Student: The target is the Maf protein from Onchocercidae: MGIEPTVRVSNYDENLSKDLAVDEFVRETARMKAVTIAKLMVALFDIKDYDVIIGCDTVILFNNNIIGKPVNVEDARATLHRLSGNVHEVYTGVTIIDSNQQCEQFVERTTVKFCQIPAKVIEEYVASGEPFDRAGSYSIQGCGGMFVEKIDGCYYNVAGLPINRLMKALWKRIGLK

The starting minibinder is: MKTIEEQGKEVLKAYKSGDRVKTIFYMVLLMMDNPDIAFITVDEDGTVKAAPEDSGGPSLKDEKVFIINIKKLR

Computed backbone of the complex, before any changes:
Amino acid sequence: MGIEPTVRVSNYDENLSKDLAVDEFVRETARMKAVTIAKLMVALFDIKDYDVIIGCDTVILFNNNIIGKPVNVEDARATLHRLSGNVHEVYTGVTIIDSNQQCEQFVERTTVKFCQIPAKVIEEYVASGEPFDRAGSYSIQGCGGMFVEKIDGCYYNVAGLPINRLMKALWKRIGLK
Amino acid sequence: MKTIEEQGKEVLKAYKSGDRVKTIFYMVLLMMDNPDIAFITVDEDGTVKAAPEDSGGPSLKDEKVFIINIKKLR
């Protein structure tokens, strides 16, 4: 599943403005998915009188497209071939909702570079079953970590929970600043 | 290795002690130690509920929800 940004700006700064607009679009997408899933689970399980809700959702951006979970083996294989040797970005939206319905939101962005992955390695990784249920068709905490040449940002963000940003937000809420 | 239920009771124990630092620390540890569970709630008695994948909720390794249903976390 992918979501295409729709922003129009002047031709003079089109590429720079488009990159900033895509970044903001992906950040807003991550925010909205995080708040939506948090509210969905509250409604689904009829939760009342909560102190705090923490919802988060992770999306991957590559070539101006949001990369979702693979729909089948062929999709997982194709996704890994596209990411091989390239840079993609991982955005995790986090929503913290207090008992007064006040939302605090942030988005953590991390850049991930894959090495060139031999086609046979992609075949074996997809056959392992690990890529399914993960955006981008890989898990950095699993065998998919073998693809990651470097990151710029938070490792735990790539794993799906930006712990440092979350803890800072929670520390602030209890007055530890 | 602690079970998710034992971790929930640790969250509640820290809450009851009034140690707010420990409370949020154990909350985040619960979330970290259960990366494959998309929905986790800790109730006011320390009971942890986790949504099974077949409960009609989304199957969500990229989507996670953690709820503290302990009205007195302060």

Tutor: All structures and outcomes here are computed predictions, with no binding measurements behind them.

Student: The first variant is Asp62Ser+Lys64Glu+Phe66Tyr. The original residues make backbone hydrogen bonds with the target's Thr58, Cys56 and Ile54, respectively, and Asp62 also lies against target Lys69 and Arg134. What happens?

Tutor: The calculation disfavors it and finds no reliable placement for the binder. Losing an acid beside two basic target residues may matter, but the three mutations cannot be separated.

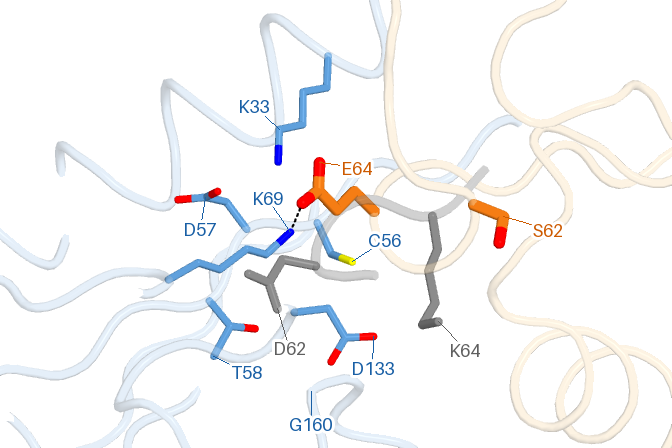
Lys64Glu and Asp62Ser, with old side chains gray, new ones orange, and target residues including Cys56, Thr58 and Lys69 blue. The close-ups each come from a single predicted structure, whose polar contacts are dashed; the discussion ignores those that don't recur across predictions.

Student: What about Phe25Tyr+Ala51Ser+Leu60Glu+Ile67Glu? Phe25 grazes target Met167, and Ala51 target Phe45. Leu60 rests on target Ile37, and Ile67 on target Ile47 and Ile53.

Tutor: Predicted affinity is lower, and the binder's position is uncertain. Two glutamates replace side chains that faced isoleucines, and burying charge there is probably costly.

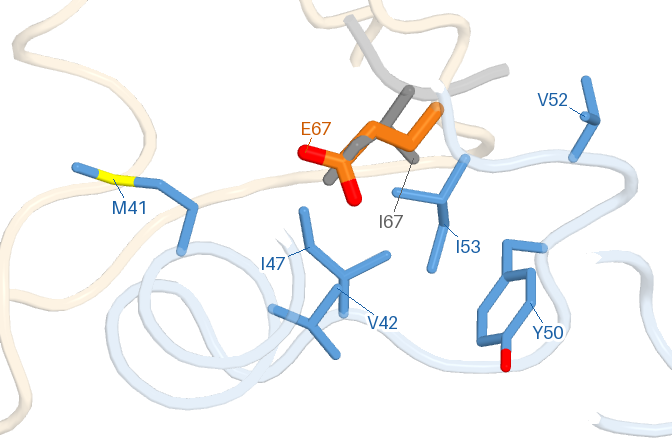
Ile67Glu, overlaid on the starting pose, with target Met41, Ile47 and Ile53.

Student: In Met32Ile+Ile70Arg+Lys71Asn, the old Met32 touches target Ile163. The backbones of Ile70 and Lys71 hydrogen-bond to target Asp51, and Lys71 forms a salt bridge with target Asp49.

Tutor: This is predicted to impair binding, and no convincing complex emerges. One possible cause is that neutral asparagine cannot keep the salt bridge.

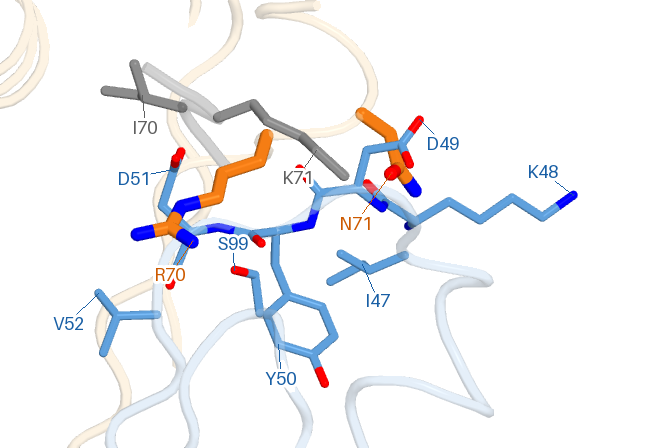
Ile70Arg and Lys71Asn, overlaid on the starting pose, with target Asp49, Tyr50 and Asp51.

Student: And Arg20Ile+Phe25Tyr+Val28Ile+Leu73Asp? In the binder's second helix, Arg20 meets target Ile174, Phe25 brushes target Met167, and Val28 sits against target Ile163 and Met167. Leu73, in a loop, has no consistent partner.

Tutor: The modelled interface deteriorates, leaving no dependable structure from which to identify the cause.

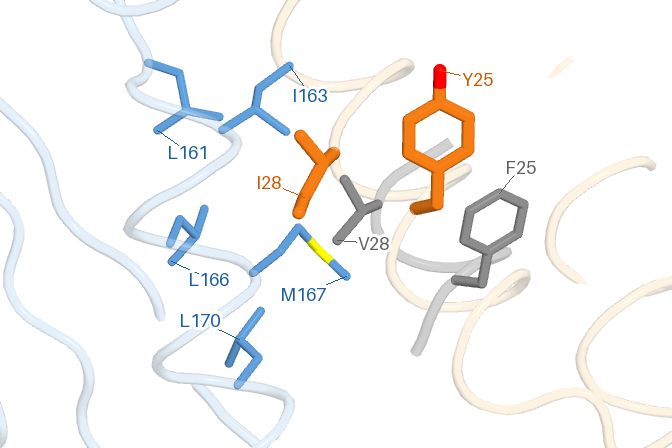
Val28Ile and Phe25Tyr with target Ile163, Leu166 and Met167.

Student: Ser59Asp+Leu60Ile changes one binder loop, where Ser59 skims target Lys69 and Asp133, and Leu60 leans on target Ile37.

Tutor: It is disfavored, with the docking unresolved. The added acid might repel target Asp133, or isoleucine's branching might fit poorly.

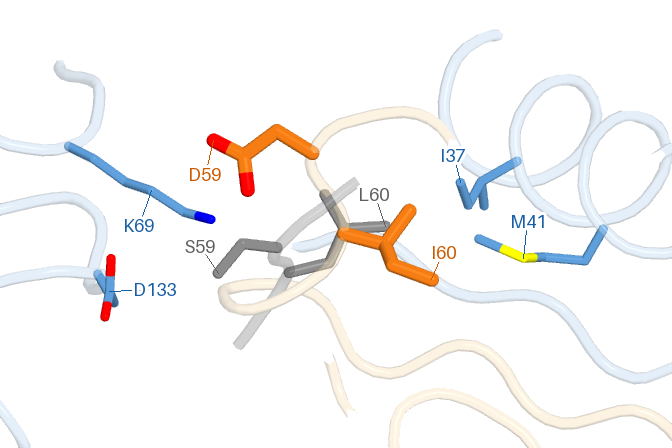
Leu60Ile and Ser59Asp, overlaid on the starting pose, with target Ile37, Lys69 and Asp133.

Student: How does Val21Met+Glu63Asp+Ile68Thr fare? Val21 lightly contacts target Ile174 and Leu176. Glu63 touches target Ile37 and the similarly charged Asp57. Ile68 pairs its backbone with target Asp51 and Val52, and rests against the latter.

Tutor: Predicted affinity falls, and the model cannot place the binder reliably. Threonine may cover target Val52 less well, though it is not tested alone.

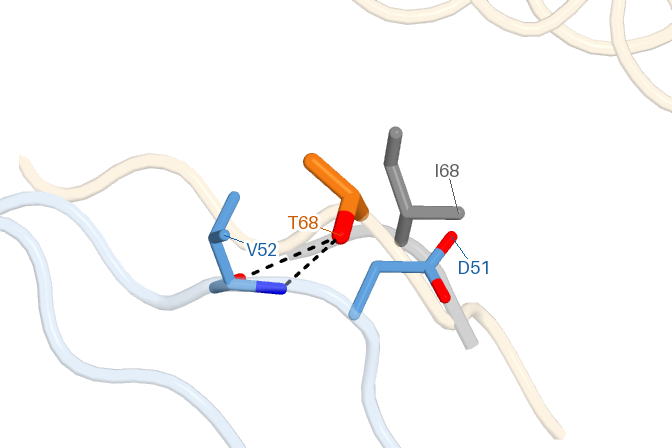
Ile68Thr with target Asp51 and Val52.

Student: Next is Ile24Leu+Ser59Asp+Ile70Val+Lys71Pro. Ile24 nestles among target Met167, Leu170, Trp171 and Ile174. Ser59 grazes target Lys69 and Asp133, Ile70 bonds to target Asp51, and Lys71 to target Asp49 and Asp51.

Tutor: The calculation disfavors it, so the starting sequence remains the best design so far. No trustworthy arrangement appears. Proline removes a positive charge and constrains the backbone, either of which could contribute.

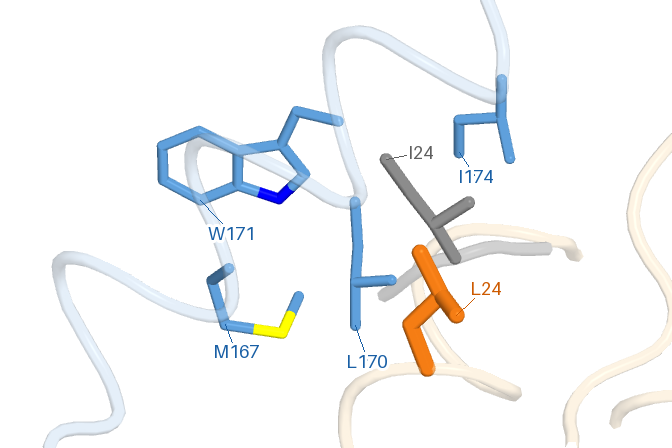
Ile24Leu with target Met167, Leu170, Trp171 and Ile174.

Student: What of Val28Leu+Met31Phe+Phe66Tyr+Asn69Arg? Val28 contacts target Ile163 and Met167, and Met31 target Leu161 and Leu166. Phe66 pairs with target Ile54, while Asn69 only brushes the target around Asp49.

Tutor: The modelled interface improves, and all four mutations are carried forward. The binder shifts, with Leu28 meeting target Leu161, Leu166 and Met167. Tyr66 keeps its backbone bond and reaches target Leu161, Arg69 forms a salt bridge with target Asp49, and Phe31 has no lasting contact. Elsewhere, binder Phe25 and Leu29 gain target Ile163, while binder Phe39 leaves target Phe45 and Ile47. Hydrophobic fit and charge pairing may both help, but no single mutation can take the credit.

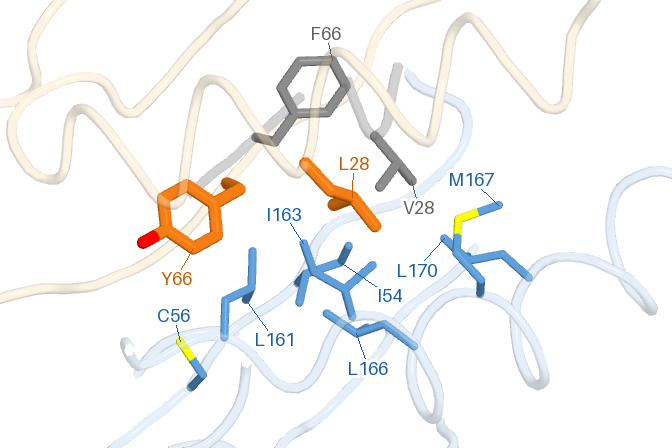
Val28Leu and Phe66Tyr with target Ile54, Leu161, Leu166 and Met167.

Student: Then comes Phe25Leu+Met32Glu. Phe25 now lies on target Ile163 and Met167, and Met32 among target Tyr156, Ala159, Leu161 and Ile163.

Tutor: Predicted affinity is much lower, and the binder loses its defined position. Glutamate probably suits that nonpolar pocket badly, although removing the ring at binder position 25 may also hurt.

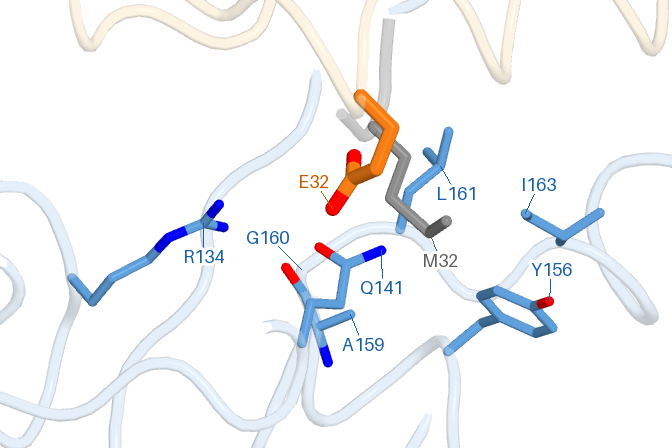
Met32Glu with target Tyr156, Ala159, Leu161 and Ile163.

Student: Met32Phe+Ile70Val replaces the same methionine in that pocket, along with Ile70, which now hardly reaches target Asp51.

Tutor: The calculation strongly favors it, and both mutations are kept. Phe32 retains methionine's partners, adds target Gln141 and Tyr155, and hydrogen-bonds through its backbone to that glutamine. Val70's backbone bonds to target Asp51. The larger, rigid ring plausibly fills the pocket better, though valine's share is unknown.

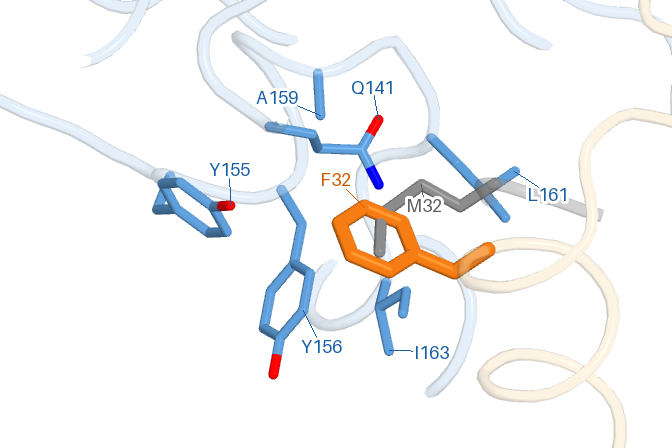
Met32Phe with target Gln141, Tyr155, Tyr156 and Leu161.

Student: What about Pro35Lys+Asp54Tyr+Lys64Asn? All three are in binder loops. Pro35 and Asp54 have no regular partners, and Lys64 pairs its backbone with target Cys56.

Tutor: This is predicted to improve binding and becomes the best design so far. Tyr54 covers target Met41, Leu44 and Phe45. Lys35 hydrogen-bonds to the backbone of target Ala159, despite approaching the target's positive Arg134, and Asn64 preserves the backbone pairing. Binder Ile24 gains target Tyr50, and binder Arg69 forms a salt bridge with target Asp51, which loses its bond to binder Val70. Engaging two idle loop positions may explain the gain.

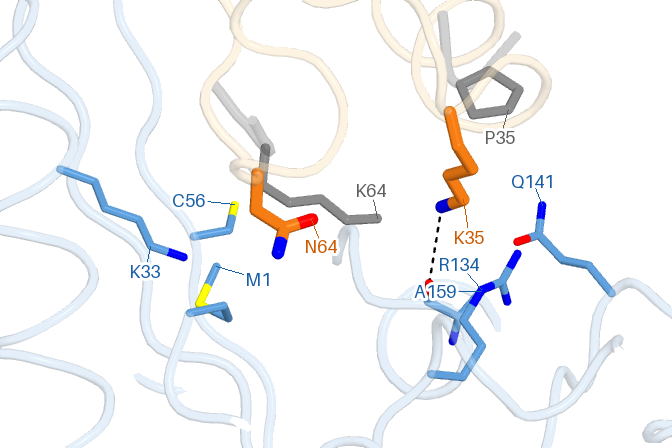
Lys64Asn and Pro35Lys with target Cys56, Arg134 and Ala159.

Student: Lys35Pro+Asn64Lys reverses two of those mutations, replacing the residues bonded to target Ala159 and Cys56. What follows?

Tutor: The modelled interface deteriorates sharply. Pro35 makes no stable contact, while Lys64 keeps the backbone bond. Binder Tyr54 loses target Leu44, and binder Ile24 and Val70 both lose target Tyr50. Tyr54 therefore seems insufficient without Lys35, Asn64 or both.

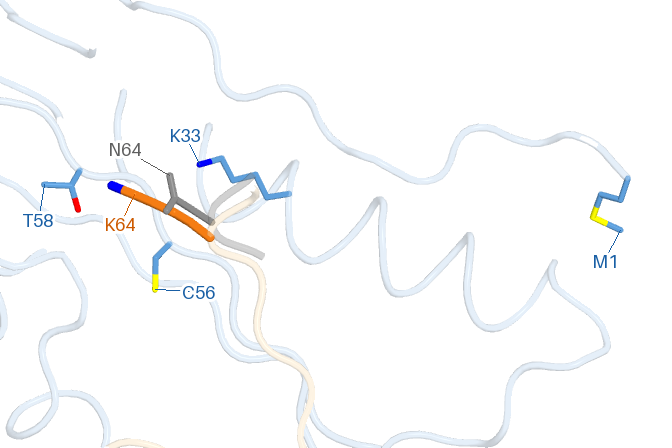
Asn64Lys with target Lys33, Cys56 and Thr58.

Student: And Arg20Lys+Leu29Ile? Arg20 rests on target Ile174, and Leu29 just grazes target Tyr156 and Ile163.

Tutor: Predicted affinity drops steeply. Lys20 scarcely reaches target Ile174, and Ile29 only skims target Ile163. Farther away, some contacts form, but binder Arg69 loses its salt bridge and binder Ile24 loses target Tyr50. Arginine's longer reach may matter, though the local changes hardly explain so large an effect.

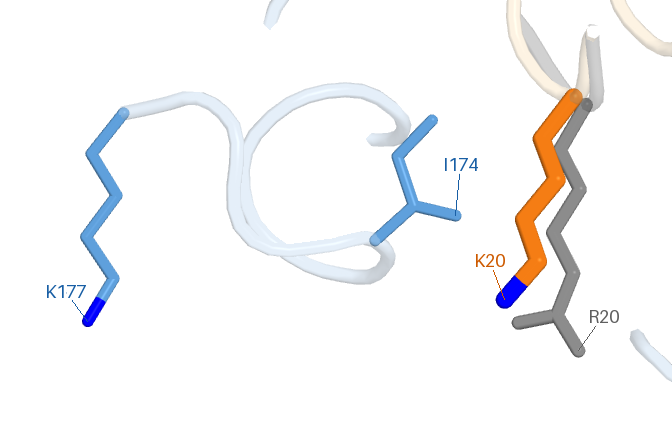
Arg20Lys with target Ile174 and Lys177.

Student: Consider Ile24Leu+Tyr54Ser+Gly56Ile. Ile24 touches target Tyr50, Met167 and Ile174, Tyr54 covers target Met41, Leu44 and Phe45, and Gly56 has no steady partner.

Tutor: It is disfavored by the calculation. Leu24 loses target Tyr50, Ser54 holds no contact, and Ile56 merely brushes target Leu44. Serine is probably too small and polar to replace the ring, though the other mutations may contribute.

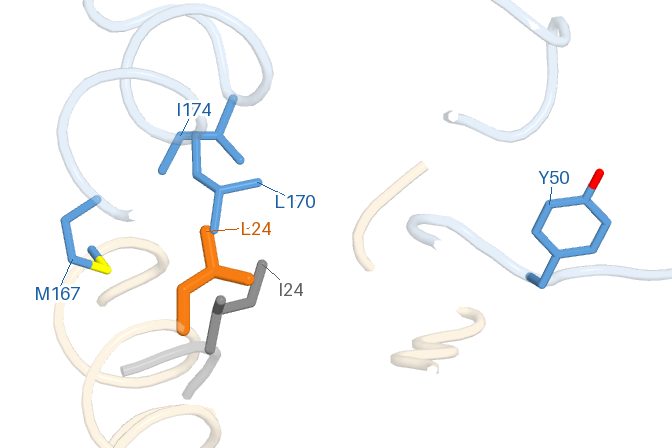
Ile24Leu with target Tyr50, Met167 and Ile174.

Student: How about Leu28Ile+Phe32Met+Asn64Lys? Leu28 sits against target Ile163, Leu166 and Met167, Phe32 occupies the pocket by target Tyr155 and Tyr156, and Asn64 pairs with target Cys56.

Tutor: It is predicted to impair binding greatly, with no credible docking. Reshaping two hydrophobic anchors together could loosen the helix, but the lysine may share responsibility.

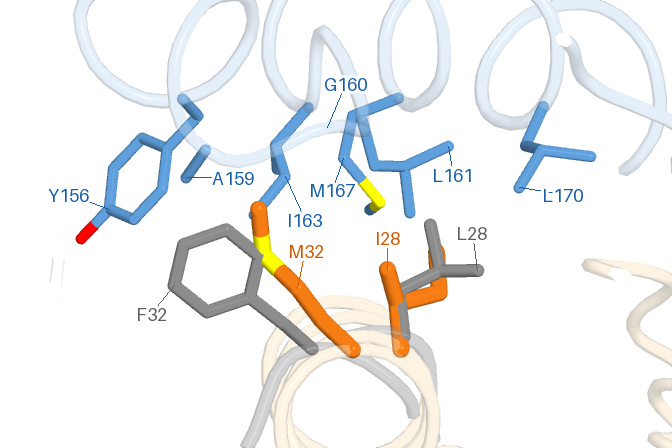
Phe32Met and Leu28Ile with target Tyr156, Leu161, Ile163 and Met167.

Student: Phe32Lys+Tyr54Ser+Glu63Asn+Arg69Asp replaces the rings facing target Tyr156 and Met41. Glu63's backbone bonds to target Lys33, and Arg69 contacts target Phe45 and Asp51.

Tutor: The calculation strongly disfavors it and leaves the complex ill defined. Plausible causes include a charge in the nonpolar pocket, the lost rings, and an acid facing target Asp51.

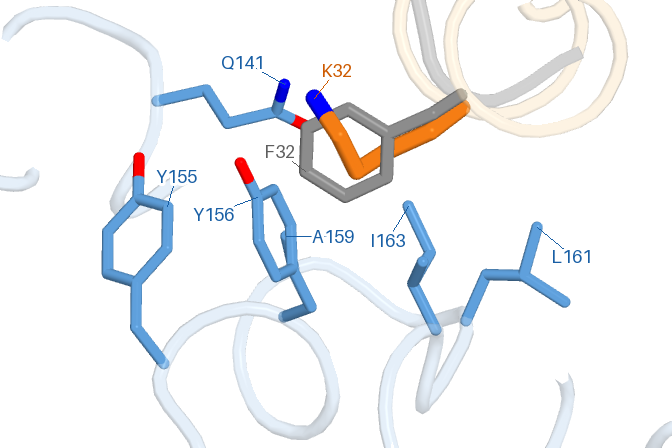
Phe32Lys with target Tyr155, Tyr156, Leu161 and Ile163.

Student: In Arg20Lys+Ser59Asp, the old arginine touches target Ile174, while the serine now has no persistent contact.

Tutor: Predicted affinity is far lower, and the binder's placement is doubtful. Each mutation also appears in other disfavored variants, but never alone, so either could be responsible.

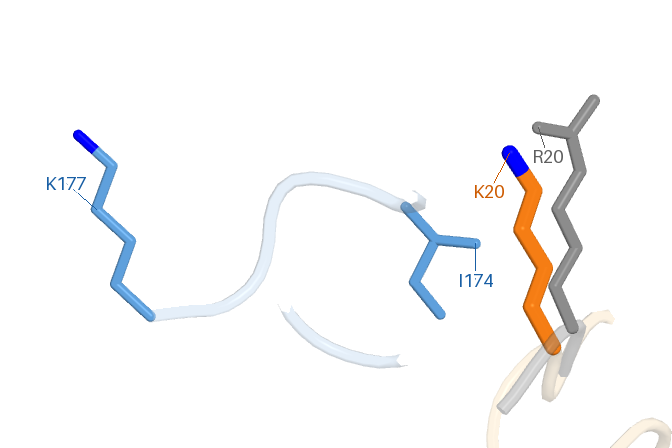
Arg20Lys beside target Ile174 and Lys177.

Student: What does Ile24Leu+Pro58Ile do? Ile24 meets target Tyr50, Met167 and Ile174, while Pro58 currently has no regular partner.

Tutor: The modelled interface deteriorates greatly. Ile58 gains target Leu40, but Leu24 again loses target Tyr50. Binder Val70 loses its backbone bond to that tyrosine, and binder Arg69 its salt bridge. Isoleucine's shape at binder position 24 may help hold this region together.

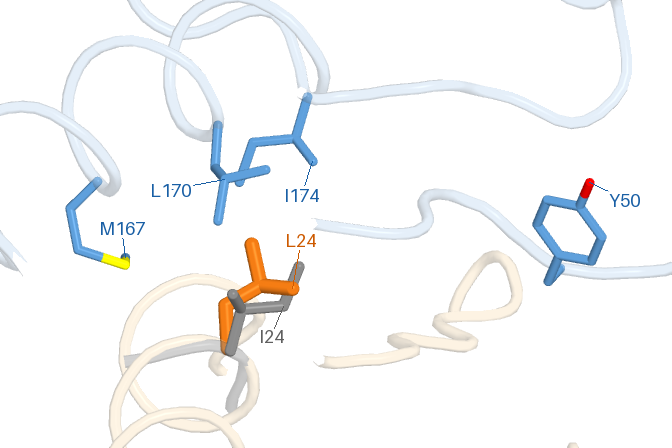
Ile24Leu with target Tyr50, Met167, Leu170 and Ile174.

Student: Which design is best overall?

Tutor: The one carrying Val28Leu+Met31Phe+Met32Phe+Pro35Lys+Asp54Tyr+Lys64Asn+Phe66Tyr+Asn69Arg+Ile70Val. The calculation strongly favors it over the start and models its interface with confidence. Its sequence is: MKTIEEQGKEVLKAYKSGDRVKTIFYMLLLFFDNKDIAFITVDEDGTVKAAPEYSGGPSLKDENVYIIRVKKLR

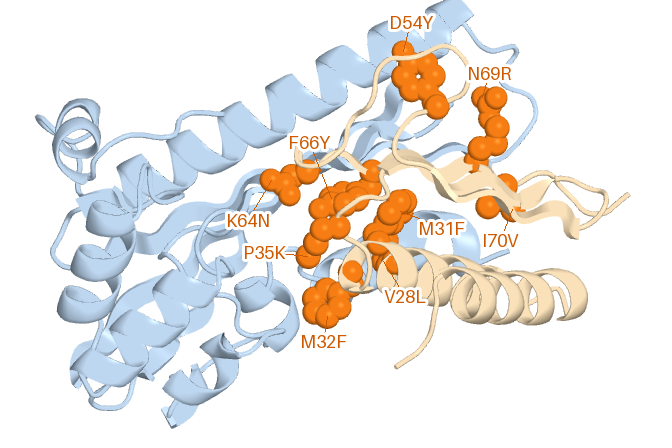
The whole final complex, with the target pale blue, the binder pale orange, and side chains that differ from the start as orange spheres.

Student: So what does this target want from a binder?

Tutor: The predictions favor a helix with a closely fitted hydrophobic face. On the binder, that means an aromatic Phe32 in the pocket by target Tyr155, Tyr156 and Leu161, Phe25 and Leu28 against target Ile163 and Met167, a branched Ile24 reaching target Tyr50, and a long Arg20 beside target Ile174.

They also favor an extended stretch in which binder residues 64, 66, 68 and 70 pair their backbones with target Cys56, Ile54, Val52 and Tyr50. Around it, the binder offers nonpolar Leu60 and Ile67 to target Ile37, a positive Arg69 to target Asp51, and an aromatic Tyr54 to target Met41, Leu44 and Phe45, with its own Lys35 and Asn64 retained.

They disfavor variants that put charges on those hydrophobic patches or shrink the rings at binder positions 32 and 54. Even conservative swaps such as Arg20Lys and Ile24Leu deserve caution, although every variant combines mutations, so each individual preference remains an inference.